# Recognition of a DUF4242 protein by an antibody Fv

The surface covered by this antibody fragment lay mainly on the helices of a bacterial DUF4242 domain-containing protein. Methionines and valines, together with a glycine-phenylalanine-proline loop, formed a nonpolar patch bordered by lysines and acidic residues.

Target sequence: MPKYVIERKVPGVGHSTQEEMQKMAQVSNDVLKKLGGEIQWLESFVTDDSIFCIYVAPNEEIVKKHAQMAGFPVDRILKVETVMDPAFSESAIPGQMASKEKTYDKSIRQ

Starting design: VH: EVQLVQSGAEVKKPGASVKVSCKASGYDFSLDLMHWVRQAPGQGLEWIGGIRTFFSYPFYRRKFQGRVTMTADTSTSTVYMELSSLRSEDTAVYYCARYDIGLGGFDYWGQGTLVTVSS VL: DVQVTQSPSSLSASVGDRVTITCRSSESISDKYAFNSLSWYLHKPGKAPQLLIYEVSNRASGVPDRFSGSGSGTDFTLTISSLQPEDFATYYCQQGEVQSYTFGQGTKVEIK

All structures and binding outcomes here were computed, and none was tested by experiment. Binder residues carry H: for the heavy chain or L: for the light chain, and target residues have no prefix. Numbering runs sequentially along each chain.

## H:L31F

In the first heavy-chain loop, H:L31 lay against K23 and M24 and was changed to phenylalanine. The predicted outcome for binding was an improvement, and the variant became the working design. The ring kept both neighbors and also reached V27 and F72. Fuller coverage of the nonpolar patch probably outweighed the loss of a salt bridge between L:E97 and K65.

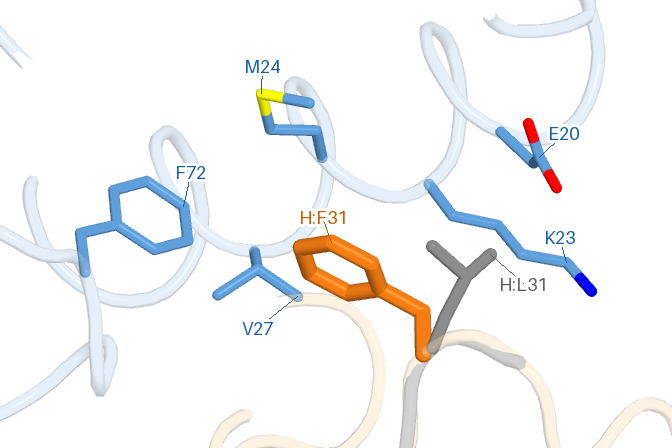
H:L31F, with the old side chain in gray, the new one in orange, and target residues E20, K23, M24, V27 and F72 in blue. Throughout, dashed lines are the polar contacts of just the one model drawn; a bond that most other predictions lack is treated as absent in the text.

## H:I101V

Valine replaced H:I101, which touched D30 and V31 and made a backbone hydrogen bond to K34. Computed binding was essentially unchanged relative to the working design, so isoleucine stayed. Valine retained only V31, suggesting that a smaller nonpolar group sufficed here.

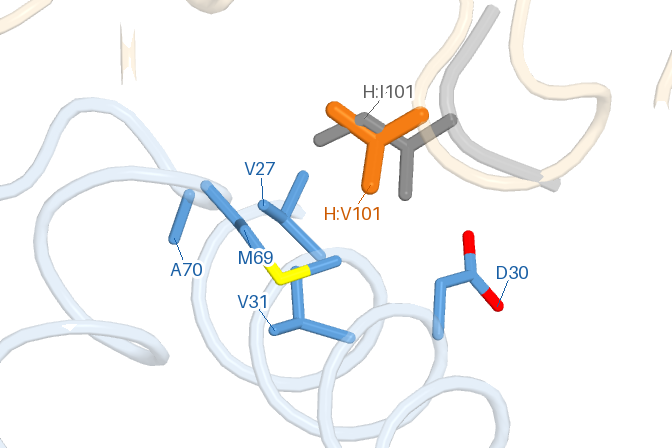
H:I101V among target residues V27, D30, V31, M69 and A70.

## L:F35E

L:F35, in the first light-chain loop, rested on K34 and M69. Were it made glutamate, the prediction ran, recognition would continue much as before, and the mutation was not adopted. Glutamate found no steady partner, while nearby L:D31 gained a salt bridge to K65, which may have offset the missing ring.

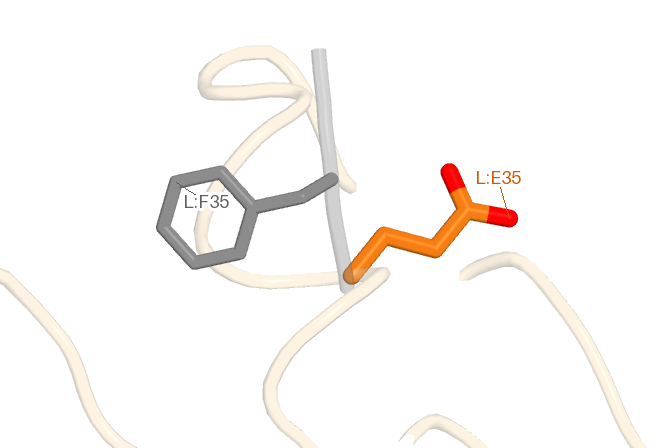
L:F35E, with the old binder superimposed on the new pose.

## H:F55M and L:E55L

This variant put methionine in place of H:F55, which contacted V10, M24, F72 and P73, and leucine in place of L:E55, which formed a salt bridge with K34. The pair was predicted to reduce binding and was dropped. No reliable arrangement of the complex emerged. Losing either the aromatic packing or the charge pair could have been responsible.

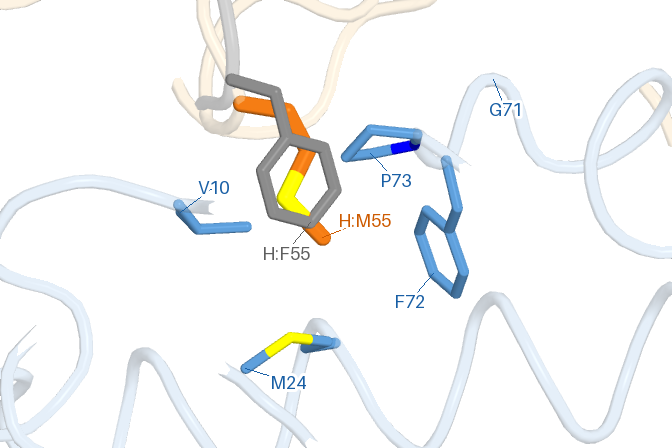
H:F55M beside target residues V10, M24, G71, F72 and P73.

## L:E55W

L:E55 alone was changed, from the glutamate paired with K34 to tryptophan. The modelled outcome was a decline in binding, and glutamate remained. Tryptophan still lay against K34 but could not complement its charge. The salt bridge was apparently worth more than this packing, even with a new hydrogen bond from L:Y33 to N59.

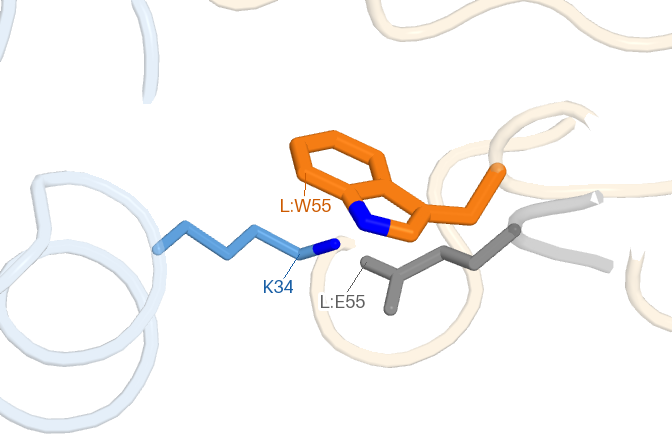
L:E55W next to target residue K34.

## H:F54K

Lysine replaced H:F54, which leaned on E20 and M24 from the second heavy-chain loop. Predicted binding was greatly weakened relative to the working design, which was retained. The binder could not be placed with confidence. Any attraction to E20 presumably failed to repay the cost of trading a ring for a charge beside M24.

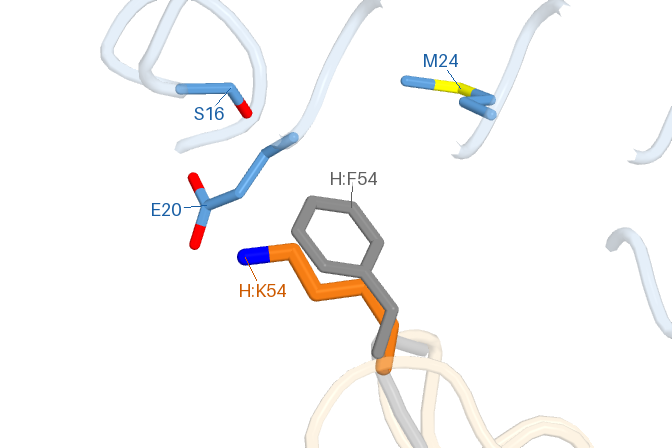
H:F54K near target residues S16, E20 and M24.

## H:D28E

H:D28 formed a salt bridge with K23 but also sat near the like charge of E19. With glutamate in its place, recognition was expected to remain about the same, and aspartate was kept. The new residue met K23 through packing and a backbone hydrogen bond, without the salt bridge. It stayed close to E19, so any repulsion probably persisted.

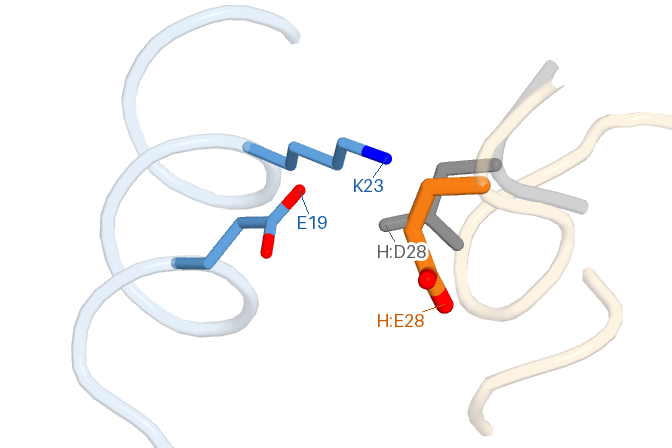
H:D28E with target residues E19 and K23.

## H:R52L

Leucine was examined in place of H:R52, which lay along V27 and G71 and hydrogen-bonded to the backbone of A70. The prediction was sharply reduced binding, and the variant was discarded. Its position on the target was too uncertain to assign contacts. Leucine is shorter and has no side-chain donor for a backbone carbonyl, which may explain the loss.

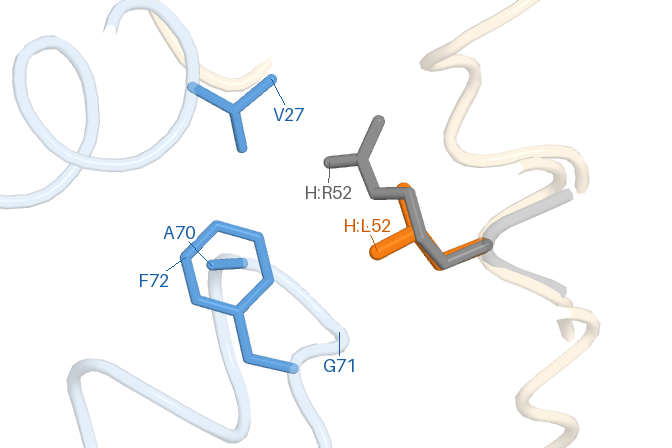
H:R52L amid target residues V27, A70, G71 and F72.

## H:G104L and L:F35L

Two residues became leucine: H:G104, which only grazed K34, and L:F35, which contacted K34 and M69. The computed outcome was better binding, and both mutations entered the working design. H:L104 now rested against K34, while L:L35 kept the ring's partners and added K65. The hydrocarbon stems of the lysines plausibly offered nonpolar surface to both leucines, although neither mutation was tested alone.

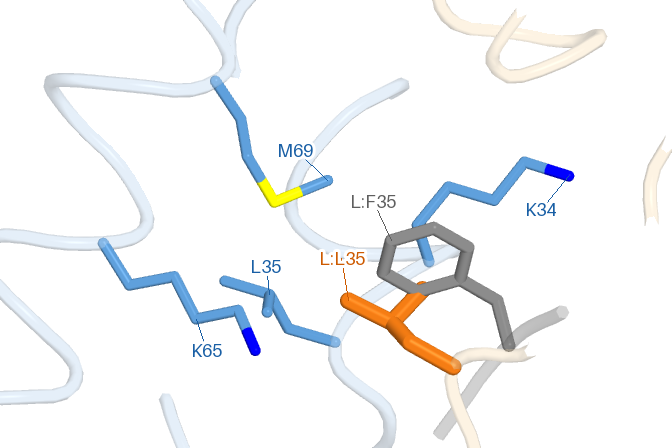
L:F35L with target residues K34, L35, K65 and M69.

## H:S30T

Threonine replaced H:S30, which made only glancing contact with K23. Predicted binding improved relative to the working design, and the mutation was carried forward. Threonine itself merely brushed K23 and M24, so the benefit may have been indirect. H:D28 now lay against K23 and clear of E19, while H:F31 exchanged E20 and M24 for Q26 and V27.

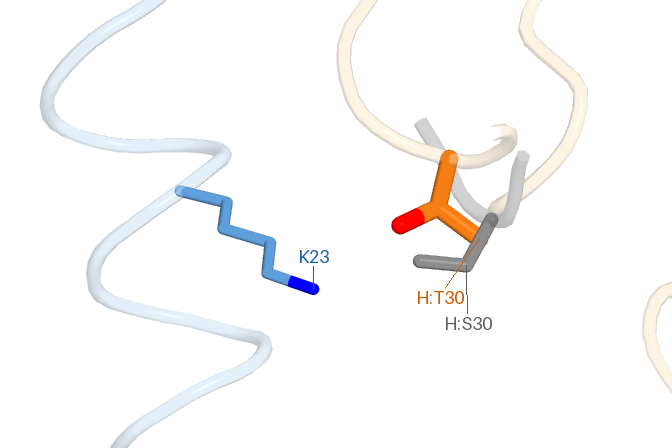
H:S30T beside target residue K23.

## H:I101E and H:L104Y

In the third heavy-chain loop, H:I101 touched D30 and V31, and H:L104 touched K34. Should they become glutamate and tyrosine respectively, recognition was predicted to deteriorate severely, so neither mutation was kept. Tyrosine reached both K34 and M69, but glutamate only skimmed V27 and K34. An acid facing nonpolar V31 and acidic D30 was a plausible cause, though the bulk of tyrosine could also have contributed.

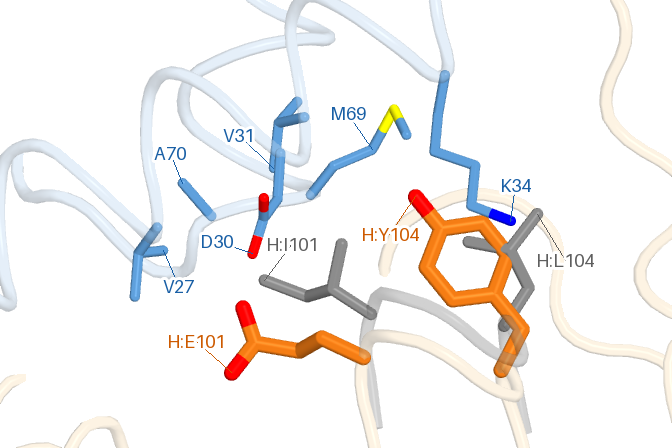
H:I101E and H:L104Y with target residues V27, D30, V31, K34, M69 and A70.

## H:Y57H and L:G96S

Histidine replaced H:Y57, which covered G71, F72 and P73, and serine replaced L:G96, which had no stable target contact. Together they were predicted to reduce binding greatly, and both were set aside. Histidine kept the same neighbors and serine scarcely reached K65, so local contacts did not explain the result. Elsewhere, H:L33 lost A70 and H:R52 lost M24, perhaps reflecting a shifted fit.

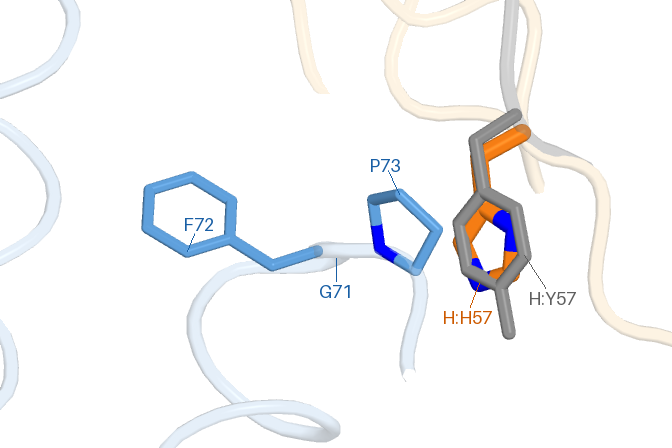
H:Y57H against target residues G71, F72 and P73.

## H:R52F

H:R52, by now touching M24 as well as V27 and G71 and still bonded to the A70 backbone, was changed to phenylalanine. The predicted outcome was a steep decline in binding, and arginine stayed. The ring settled on M69, A70 and G71 without the hydrogen bond, and L:Q99 lost its own bond to the Q68 backbone. As with leucine, nonpolar bulk seemed a poor substitute for arginine's reach and polar tip.

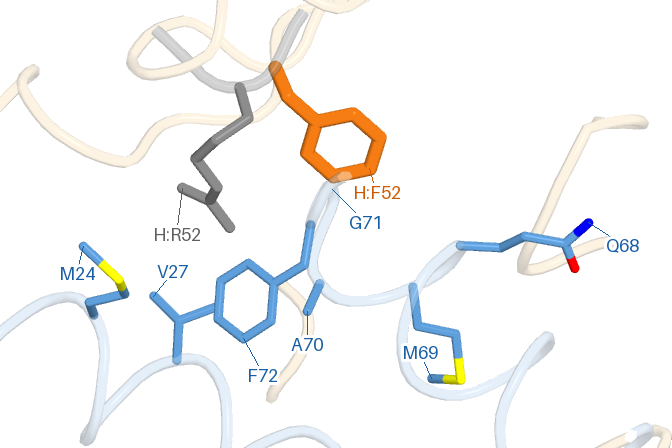
H:R52F among target residues including M24, V27, M69, A70 and G71.

## H:R52E

Glutamate replaced the same arginine, with its contacts to M24, V27, A70 and G71. Modelled binding was far weaker than in the working design, and the mutation was rejected. Only the G71 contact survived, and H:F54 also lost M24. Polarity alone appeared insufficient, probably because a carboxylate cannot donate a hydrogen bond to a carbonyl.

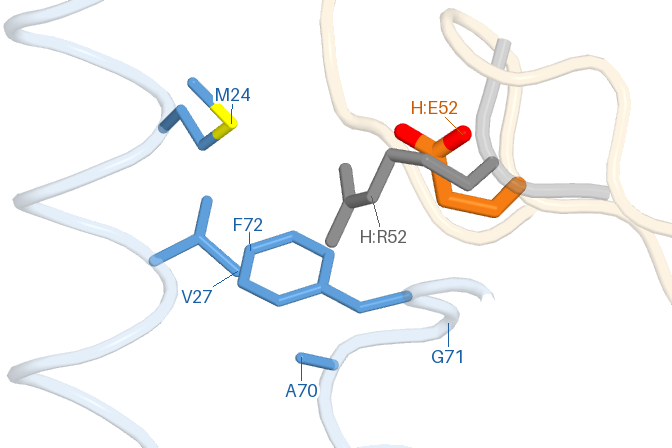
H:R52E with target residues M24, V27, A70, G71 and F72.

## H:F31S

H:F31 lay across K23, Q26 and V27. Were it cut back to serine, recognition was expected to deteriorate sharply, and phenylalanine was retained. Serine made only a faint contact with V27, while H:R52 lost M24 and L:V98 lost M69. Together with the earlier gain over leucine, this suggested that the helix rewarded a broad nonpolar side chain.

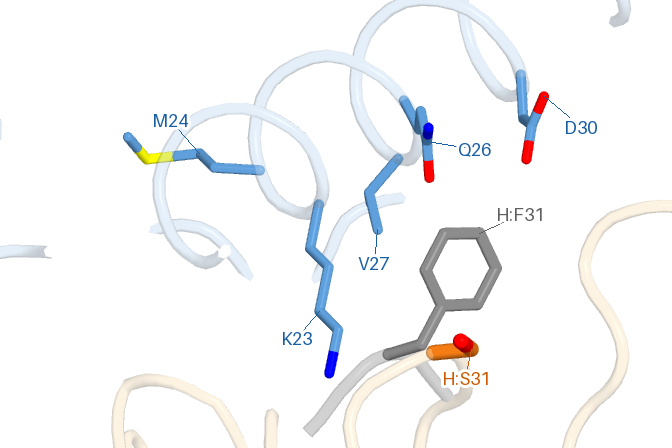
H:F31S near target residues K23, M24, Q26, V27 and D30.

## The design with H:S30T, H:L31F, H:G104L and L:F35L

The best design carried these four mutations. Its predicted binding was far better than that of the starting design, and its interface was modelled with confidence.

Final design: VH: EVQLVQSGAEVKKPGASVKVSCKASGYDFTFDLMHWVRQAPGQGLEWIGGIRTFFSYPFYRRKFQGRVTMTADTSTSTVYMELSSLRSEDTAVYYCARYDIGLLGFDYWGQGTLVTVSS VL: DVQVTQSPSSLSASVGDRVTITCRSSESISDKYALNSLSWYLHKPGKAPQLLIYEVSNRASGVPDRFSGSGSGTDFTLTISSLQPEDFATYYCQQGEVQSYTFGQGTKVEIK

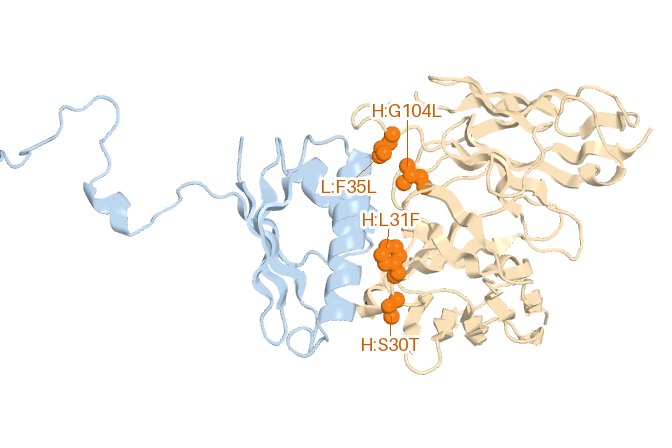
The whole final complex, with the target in pale blue, the binder in pale orange and the mutated side chains as orange spheres.

## What the target favored

The predictions favored aromatic coverage of the nonpolar patch, with H:F31 on the helix bearing K23 and V27, and H:F54 against M24. H:F55 and H:Y57 covered the loop around F72, although each was tested only alongside another mutation. Among these rings, H:R52 supplied a long side chain that hydrogen-bonded to the A70 backbone, and every replacement tried fared far worse.

Around K34, the favored arrangement combined an acid at L:E55 with aliphatic packing: isoleucine or valine at H:101 against V31, and the jointly introduced H:L104 and L:L35. Threonine was preferred to serine at H:30, while either acid served at H:28.

The predictions argued against shrinking H:F31 to a small polar residue, placing lysine at H:54, or giving up the A70 hydrogen bond or the K34 salt bridge. Less certainly, they also disfavored an acid at H:101, next to D30 and V31.